A phenylalanine sits in a surface loop of this target, just after a serine and a glycine, offering a binder both a greasy ring and a stretch of backbone for hydrogen bonds. It belongs to a bacterial phospholipase/carboxylesterase/thioesterase domain-containing protein, and the binder here is a nanobody. Every structure and binding outcome below comes from computation, and none has been measured.

Target sequence: MSKIVNGASLQPRSGNAPKKIVLLLHGFGSSGTDMISLAPQWQEALPDTLFLAPHAPQRCSMMGAGYQWWGLSGFAPSALAAGAASAAPAIDAFIDRKLAQYELTEADLALVGFSQGTMMALHVGLRRPRAVAAIVGYSGMLAGTLGLAHDASPKPPVLLVHGTADPVVPIAALHMSESDLKRLGVDVTTHVSYGVGHSVDPVGLRLGRDFIAEAFARLS

Starting nanobody: QVQLVETGGGLVQPGGSLKLSCAASGSISNLFSMGWYRQAPGKQRELVATMYSDGSTYSEDSVKGRFTISRDNAKNTVYLQMNSLKPEDTAVYYCNAVILRRRFTDYWGQGTQVTVSS

Predicted structure:
């Protein structure tokens, strides 16, 4: 089993021991070092939060030093479901270790993903034994619903943000994910960023920050 | 460097057909997807249909059943067969290719005009 061993982090701005964790999951071919760059902009609103941005355990064989959760070749539903399922154990183990290390629970954890990382945040977050505080997904989609049920699955609040001009993950994926999540009884909020490609715009970044801050405040 | 060359646009009456073609050339290893977007005057560019390397596709609901995307992998060429054309299909149609190098990088053609008018 591949194991998460490296990545980037940003310690709580308060200087106190972490009271909350935000786990940042990067996209295909990217890295935790890239993904952690979102965190400084959120620290003022989340001063007791530890930000963790692990590198995915697989090297991406493309030119460069990037990482991948699994080999992504398109969006065939069975391939996405199998890929997310194959990558989930490493993320679950990482979450278990970090929650134990800081004596926290899922109620103190928010998951944030970009692209393939959104698929992982949704897959893992919706299958944790207890609901995480929030899931924020950027420019991604739900990678299948196997093992999820309206009555049995944990139901964290979900924010999905997506650009209309995204040539990598078409905006239709946002709408399909929203439909599936609603059918599963999940409280999902969406934001459509007009004219934005495969990226996170300033409004989308602020919405993610506020969504997580509100979720943590509700559960304190 | 990647170049995308569109052909097949033109003027057609409502109910007519056109077939668009887009050939990708240059440094095209690791081609992730190829597809078609369109932009009508004063509107944002929007997806028409895209085909990924695993054969999966996405297409806009308003074109389902009328437009068919296909690909010749050996020639790195994508086609859009457009049937039952309507005046609201009038737009510049752009070929898009997404390639994974160090990250997803997208490339666009110069566009081909499709005009559906009596």
């Amino acid at each position: 089993m591949s194991k998460i061993v490296n990545g980037a982090s940003l310690q709580p701005r308060s200087g106190n021991a972490p009271k909350k964790i935000v786990l940042l999951l990067h996209g295909f071919g990217s890295s935790g070092t890239d993904m952690i760059s979102l965190a400084p902009q959120w620290q003022e609103a989340l001063p007791d939060t530890l930000f963790l941005a692990p590198h995915a355990p697989q090297r991406c064989s493309m030119m460069g030093a990037g990482y991948q959760w699994w080999g992504l070749s398109g969006f065939a539903p069975s391939a996405l479901a199998a890929g997310a399922a194959s990558a989930a154990p490493a993320i679950d183990a990482f979450i278990d270790r970090k929650l134990a290390q800081y004596e926290l629970t899922e109620a103190d954890l928010a998951l944030v993903g970009f692209s393939q990382g959104t698929m992982m945040a949704l897959h893992v977050g919706l299958r944790r034994p207890r609901a995480v505080a929030a899931i924020v997904g950027y420019s991604g989609m739900l990678a299948g619903t196997l093992g999820l049920a309206h009555d049995a699955s944990p139901k964290p609040p979900v924010l999905l943000v997506h650009g209309t001009a995204d040539p990598v993950v078409p905006i239709a994926a946002l709408h399909m994910s929203e439909s599936d999540l609603k059918r599963l009884g999940v409280d999902v909020t969406t934001h459509v960023s007009y004219g934005v490609g495969h990226s996170v715009d300033p409004v989308g970044l602020r919405l993610g920050r506020d969504f997580i801050a509100e979720a943590f405040a509700r559960l304190s | 460097q990647v170049q995308l060359v569109e052909t097949g646009g033109g003027l057609v009456q409502p109910g007519g057909s056109l077939k668009l073609s887009c050939a990708a050339s240059g440094s095209i290893s690791n081609l992730f997807s190829m597809g078609w977007y369109r932009q009508a005057p004063g509107k944002q560019r929007e997806l028409v249909a895209t085909m990924y390397s695993d054969g999966s596709t996405y297409s806009e609901d308003s074109v389902k059943g009328r437009f068919t995307i296909s690909r010749d992998n050996a020639k790195n060429t994508v086609y859009l067969q457009m049937n039952s054309l309507k005046p609201e299909d009038t737009a510049v149609y752009y070929c898009n290719a997404v390639i994974l190098r160090r990250r997803f990088t997208d490339y666009w053609g110069q566009g081909t005009q499709v005009t559906v008018s009596s």

Numbering is sequential along each chain, with no antibody scheme. That phenylalanine is the target's Phe75, and the starting nanobody meets it with its CDR1 and CDR2 loops, while CDR3 lies against the target's Phe28, Met62, Pro167 and Val168. Mutations are always in the nanobody, and each design is built on and compared with the best so far, the incumbent.

## Design 1: position 100

With Leu100Met in CDR3, predicted affinity rises. Leucine packs against the target's Phe28 and Met62, while methionine touches Phe28 and Met63, and the binder's Phe104 now reaches Met63 too. A longer, flexible chain may fit this greasy patch better, even though the binder's Tyr52 loses a hydrogen bond. This becomes the incumbent.

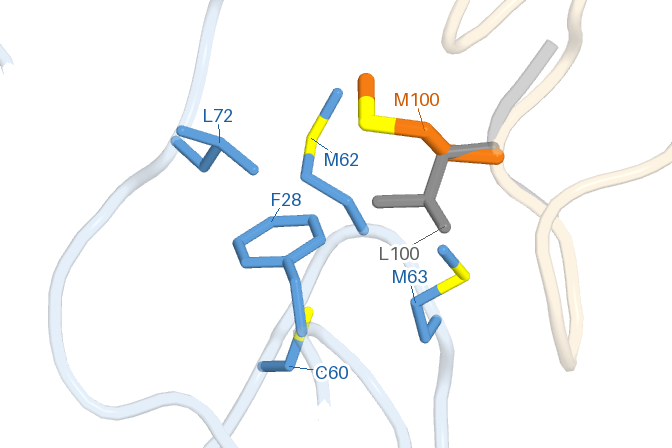
Leu100Met near target Phe28, Met62 and Met63, with the old side chain gray, the new one orange and target residues blue. Throughout, dashed lines are the polar contacts of just the one model drawn; the text follows the consensus of the predictions, so the two can differ.

## Design 2: position 104

Phe104Tyr, also in CDR3, sends computed binding down. Phenylalanine touches the target's Phe28, Met63 and Val168, but tyrosine keeps only Val168 and picks up His198. The hydroxyl seems to draw the ring off the hydrophobic patch, and a new salt bridge from binder Arg102 to target Asp34 does not compensate. Phe104 stays.

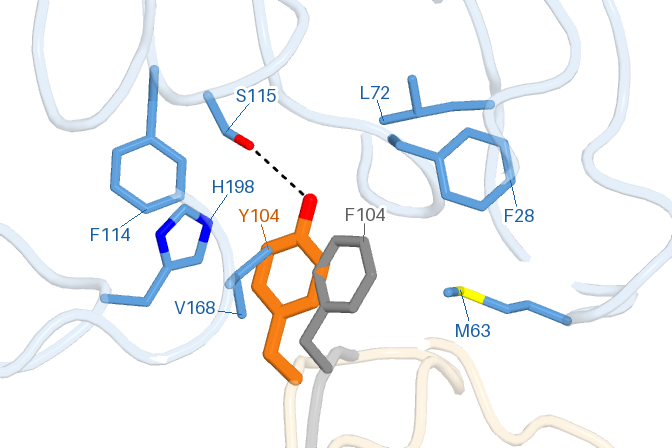
Phe104Tyr among target Phe28, Met63, Val168 and His198.

## Design 3: position 104

Phe104Leu is predicted to diminish binding sharply. Leucine holds on to the target's Met63 and Val168 but misses Phe28, probably for lack of a broad, flat ring. The mutation is dropped, despite new hydrogen bonds elsewhere.

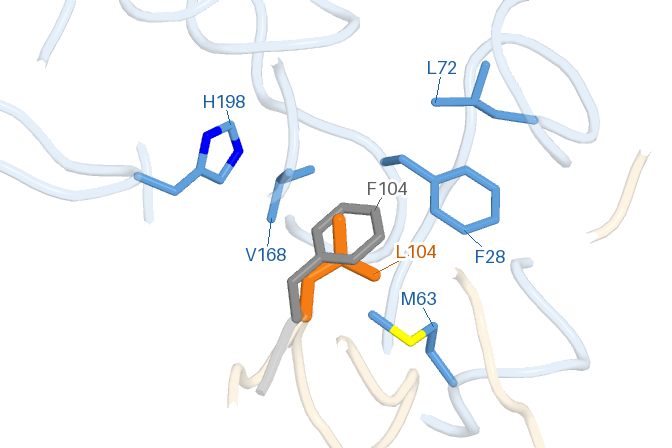
Phe104Leu with target Phe28, Met63 and Val168.

## Design 4: position 52

In CDR2, Tyr52Leu makes predicted affinity fall steeply. The tyrosine lies against the target's Gly74 and Phe75, and with leucine the nanobody cannot be placed reliably. An aromatic ring may be needed to cover that loop, so the incumbent stands.

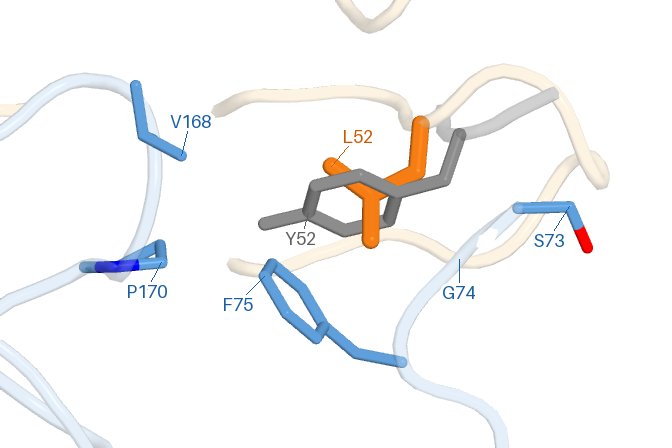
Tyr52Leu beside target Gly74, Phe75 and Pro170.

## Design 5: position 58

After Tyr58Phe in CDR2, computed binding goes up by a wide margin. In the incumbent, the tyrosine touches only the target's Ala172. Phenylalanine settles among Phe75, Met141, Pro170, Ala173 and Met176, all nonpolar, where a hydroxyl is presumably costly to bury. The binder's Tyr52 and Ser56 also gain hydrogen bonds to target backbone. Phe58 joins Met100 in the incumbent.

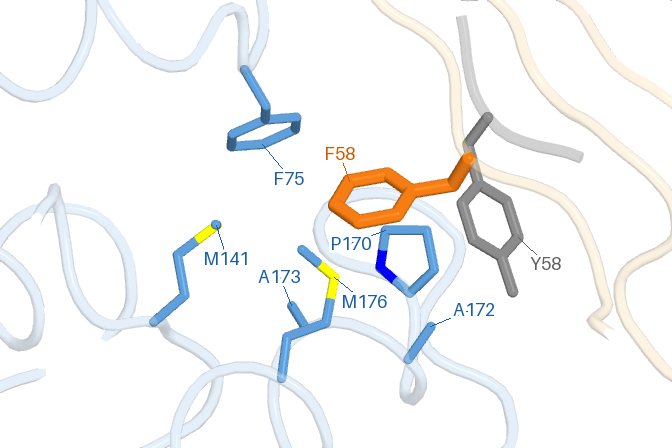
Tyr58Phe among target Phe75, Met141, Pro170, Ala172, Ala173 and Met176.

## Design 6: position 56

Predicted affinity falls a long way with Ser56Arg in CDR2. The little serine hydrogen-bonds to the backbone of the target's Phe75 and Ala76. With arginine the nanobody binds in a different pose, forming a salt bridge with target Asp180 but also approaching the like charge of Arg183. The long side chain probably cannot fit the serine's spot, and it is not kept.

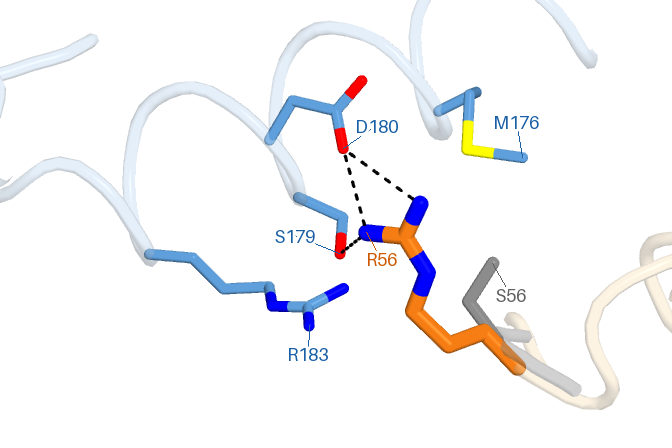
Ser56Arg near target Met176, Ser179, Asp180 and Arg183, with the old binder laid onto the new pose.

## Design 7: position 54

Asp54Trp in CDR2 is predicted to diminish binding greatly. Aspartate packs against the target's Ser73 and Gly74 and accepts hydrogen bonds from the backbone of Phe75 and Ala76. Tryptophan's bulky ring cannot take over that role, which may be why no trustworthy pose emerges. Asp54 remains.

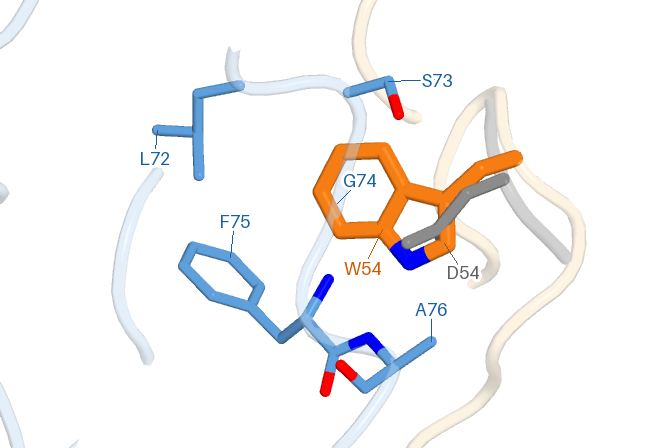
Asp54Trp by target Ser73 through Ala76, with the variant laid onto the earlier design's pose.

## Design 8: position 104

Computed binding goes down with Phe104Met. Methionine reaches the target's Phe28 and Val168 but gives up Met63. Like leucine, it covers only part of the patch that phenylalanine spans here, so the incumbent is unchanged.

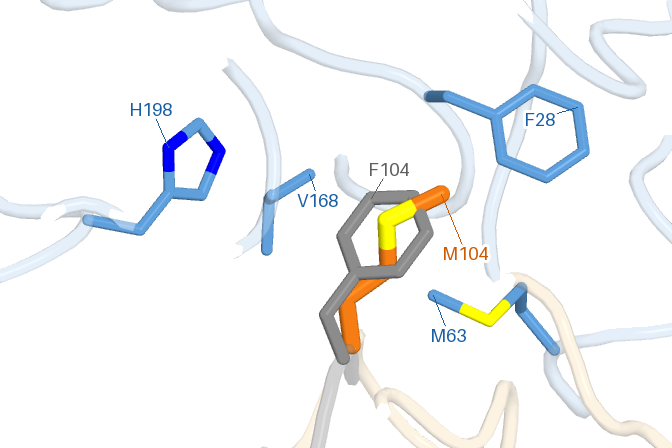
Phe104Met with target Phe28, Met63 and Val168.

## Design 9: position 54

With Asp54Glu, predicted affinity falls. Glutamate makes the same contacts as aspartate, but binder Ser53 loses its backbone-to-backbone hydrogen bond with target Ser73, and binder Met100 leaves target Met62. The extra carbon may nudge the partners out of alignment, and aspartate is retained.

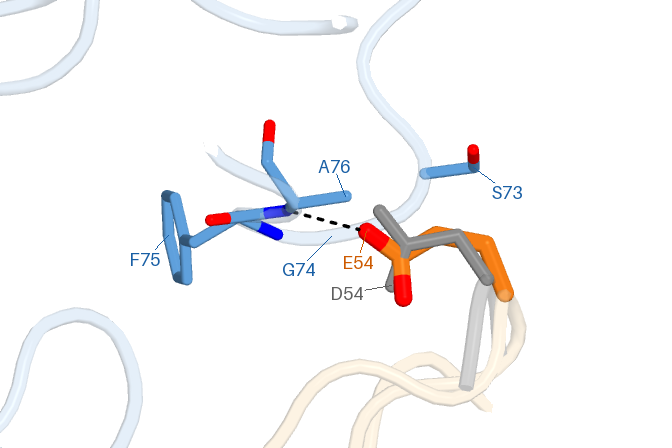
Asp54Glu beside target Ser73, Gly74, Phe75 and Ala76.

## Design 10: positions 52 and 56

Together, Tyr52Ser and Ser56Ala are predicted to diminish binding severely. The original residues both pack against the target's Phe75 and bond to target backbone, while neither replacement keeps a stable contact. The pose shifts, and the binder's Ser53 and Asp54 lose backbone bonds to target Ser73. The missing ring and the missing Ser56 hydroxyl could each be responsible, and both mutations are discarded.

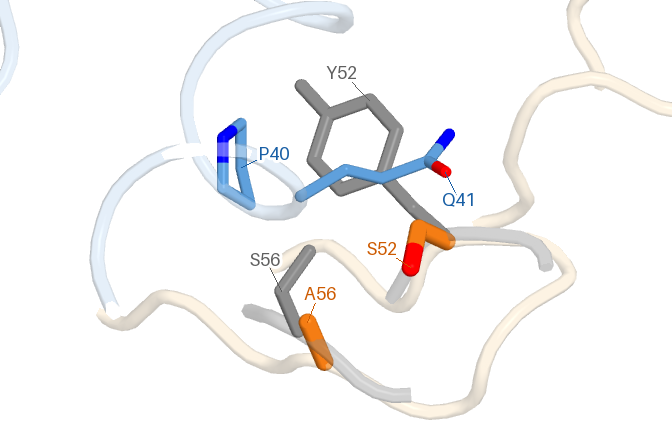
Tyr52Ser and Ser56Ala with target Pro40 and Gln41, the old binder laid onto the new pose.

## Design 11: positions 52 and 53

Tyr52Arg with Ser53Val in CDR2 takes computed binding far down, and no dependable pose is found. Arginine brings charge to where the ring meets the target's Phe75 and Pro170, while valine lacks the hydroxyl that bonds to target Ser73. Their effects cannot be separated, and neither is carried forward.

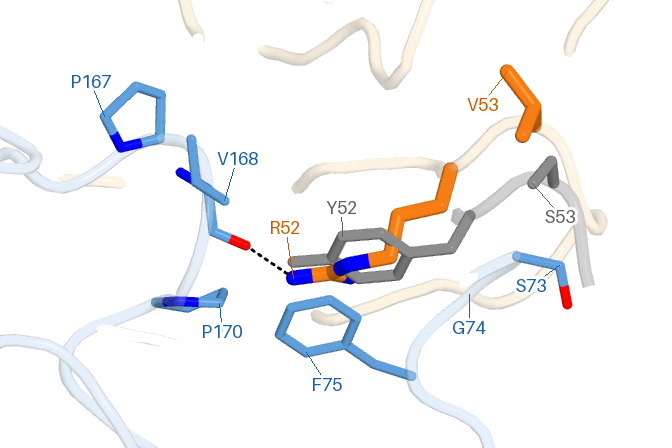
Tyr52Arg and Ser53Val near target Ser73, Gly74, Phe75 and Pro170.

## Design 12: position 30

Asn30Ile in CDR1 leaves predicted affinity about level. Both side chains rest against the target's Met62, so a greasier residue appears to add little here. The incumbent keeps asparagine.

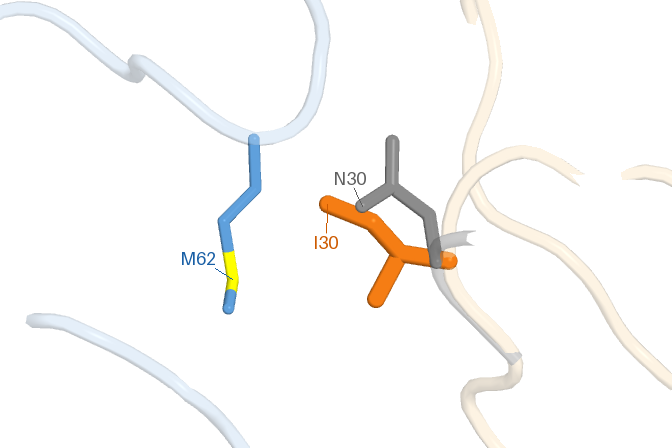
Asn30Ile next to target Met62.

## Design 13: position 100

Met100Arg is predicted to diminish binding. In the incumbent, methionine touches the target's Phe28, Met62 and Met63. Arginine keeps Phe28 and bonds to the backbone of target Leu72, but abandons both methionines, and binder Phe104 also loses Met63. The hydrogen bond seems a poor trade for that packing, so Met100 stays.

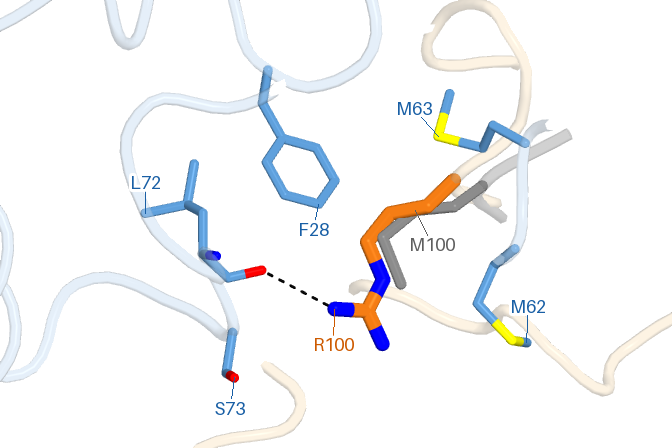
Met100Arg among target Phe28, Met62, Met63 and Leu72.

## Design 14: position 54

Predicted affinity falls heavily with Asp54Leu, and the pose becomes too uncertain to read. Leucine is close to aspartate in size but cannot accept hydrogen bonds from the target's Phe75 and Ala76 backbone, suggesting that polarity matters as well as fit. It is set aside.

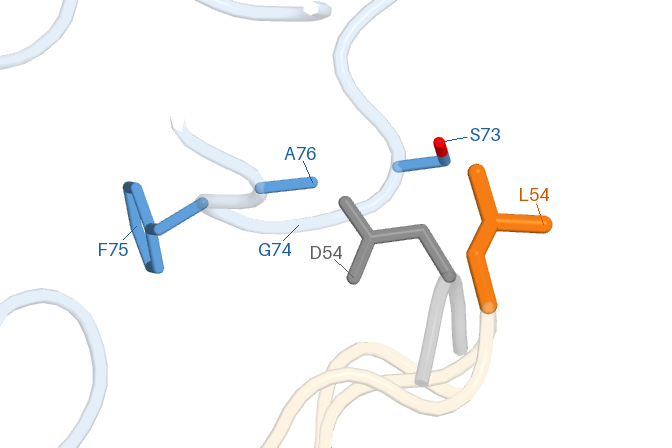
Asp54Leu by target Ser73 through Ala76, with the variant laid onto the earlier design's pose.

## Design 15: position 33

Computed binding hardly moves with Ser33Val in CDR1. Either residue only grazes the target's Pro167, and elsewhere one backbone hydrogen bond is gained and another lost. Serine is kept.

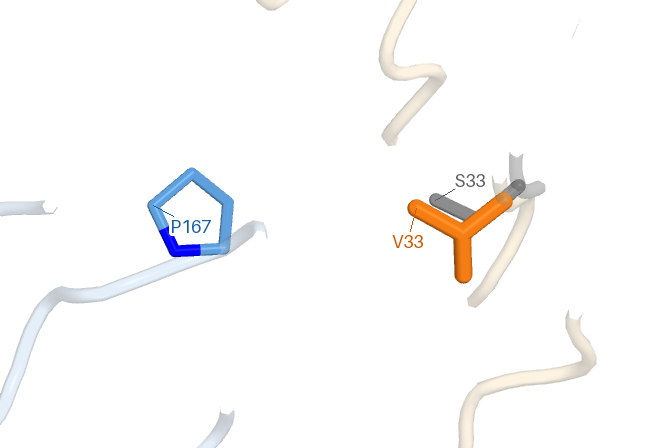
Ser33Val near target Pro167.

## Design 16: positions 58 and 100

When Phe58Tyr is paired with Met100Lys, predicted affinity falls markedly. Tyrosine withdraws from most of the nonpolar pocket, touching only the target's Pro170 and Ala172. Lysine, like arginine, bonds to target Leu72's backbone and loses Met63. Both put polar groups on greasy surfaces and may share the cost. The incumbent holds.

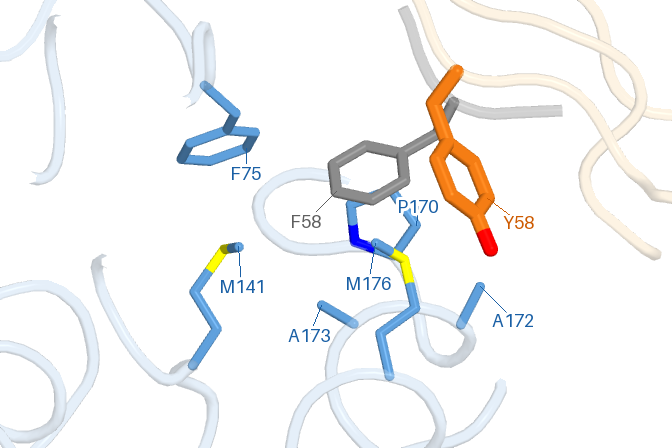
Phe58Tyr with target Phe75, Pro170, Ala172 and Met176.

## Design 17: positions 58 and 104

Combining Phe58Trp and Phe104Tyr drives computed binding down substantially. Tryptophan keeps all of phenylalanine's contacts and adds the target's Ala172, while Tyr104 again trades target Phe28 and Met63 for His198. The drop is larger than for Phe104Tyr alone on an earlier incumbent, so tryptophan may crowd the pocket, though its own contacts do not show that. Neither is adopted.

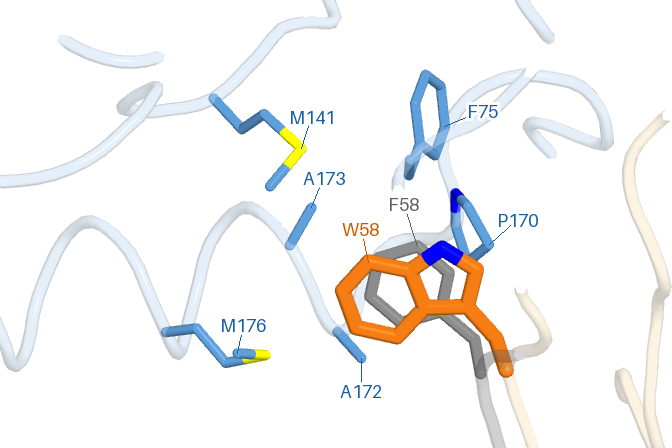
Phe58Trp among target Phe75, Met141, Pro170, Ala172, Ala173 and Met176.

## Design 18: positions 32 and 52

Phe32Trp in CDR1, together with Tyr52Phe, is predicted to boost binding. Tryptophan keeps the packing along the target's Leu72 to Phe75 and extends to Val168, hydrogen-bonding to its backbone. Phe52 still covers target Gly74, Phe75 and Pro170 but gives up tyrosine's bond to that same Val168 backbone. The bond appears to pass from one ring to the other, though neither mutation can be credited alone. Both enter the incumbent.

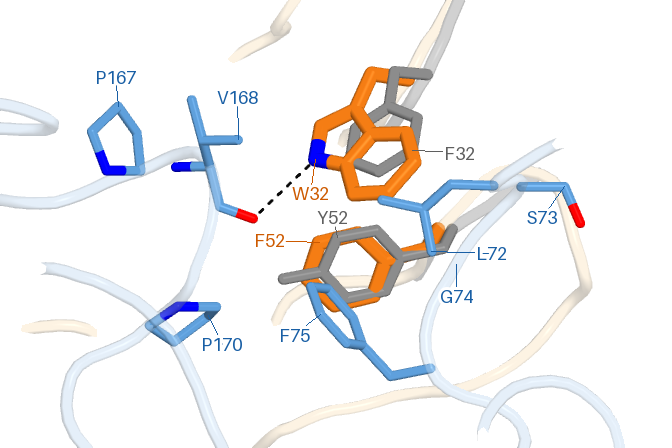
Phe32Trp and Tyr52Phe around target Leu72 through Phe75, Val168 and Pro170.

## What this target wants

The best design overall carries Phe32Trp, Tyr52Phe, Tyr58Phe and Leu100Met. Its modelled interface is confident, and its predicted affinity is far above that of the start.

Final nanobody: QVQLVETGGGLVQPGGSLKLSCAASGSISNLWSMGWYRQAPGKQRELVATMFSDGSTFSEDSVKGRFTISRDNAKNTVYLQMNSLKPEDTAVYYCNAVIMRRRFTDYWGQGTQVTVSS

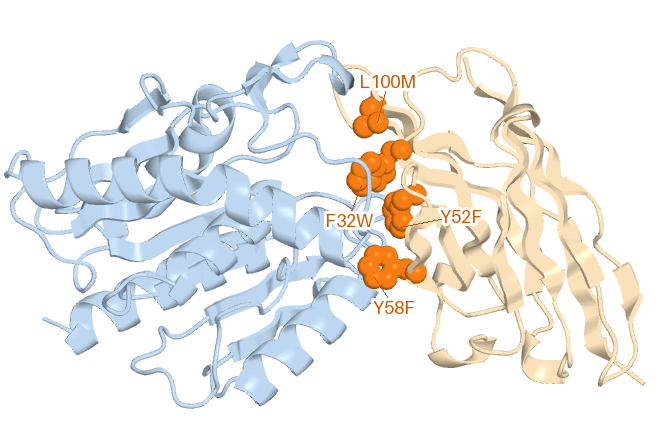
The whole final complex, with the target pale blue, the binder pale orange and side chains that differ from the start as orange spheres.

The predictions favor aromatic rings around the target's Phe75: tryptophan at binder position 32 paired with phenylalanine at 52, and phenylalanine at 58, facing target Pro170 and Met176. Between them, they favor the short, polar Ser53, Asp54 and Ser56, which bond to the target loop's backbone. In CDR3, they favor methionine at 100 and phenylalanine at 104, against the hydrophobic surface of target Phe28, Met62, Met63 and Val168. Binder positions 30 and 33 look tolerant, on one substitution each.

The predictions argue against losing the ring at 52 or 104, adding a hydroxyl at 58 or 104, placing a positive charge at 100, putting arginine at 56, and making residue 54 longer or greasier.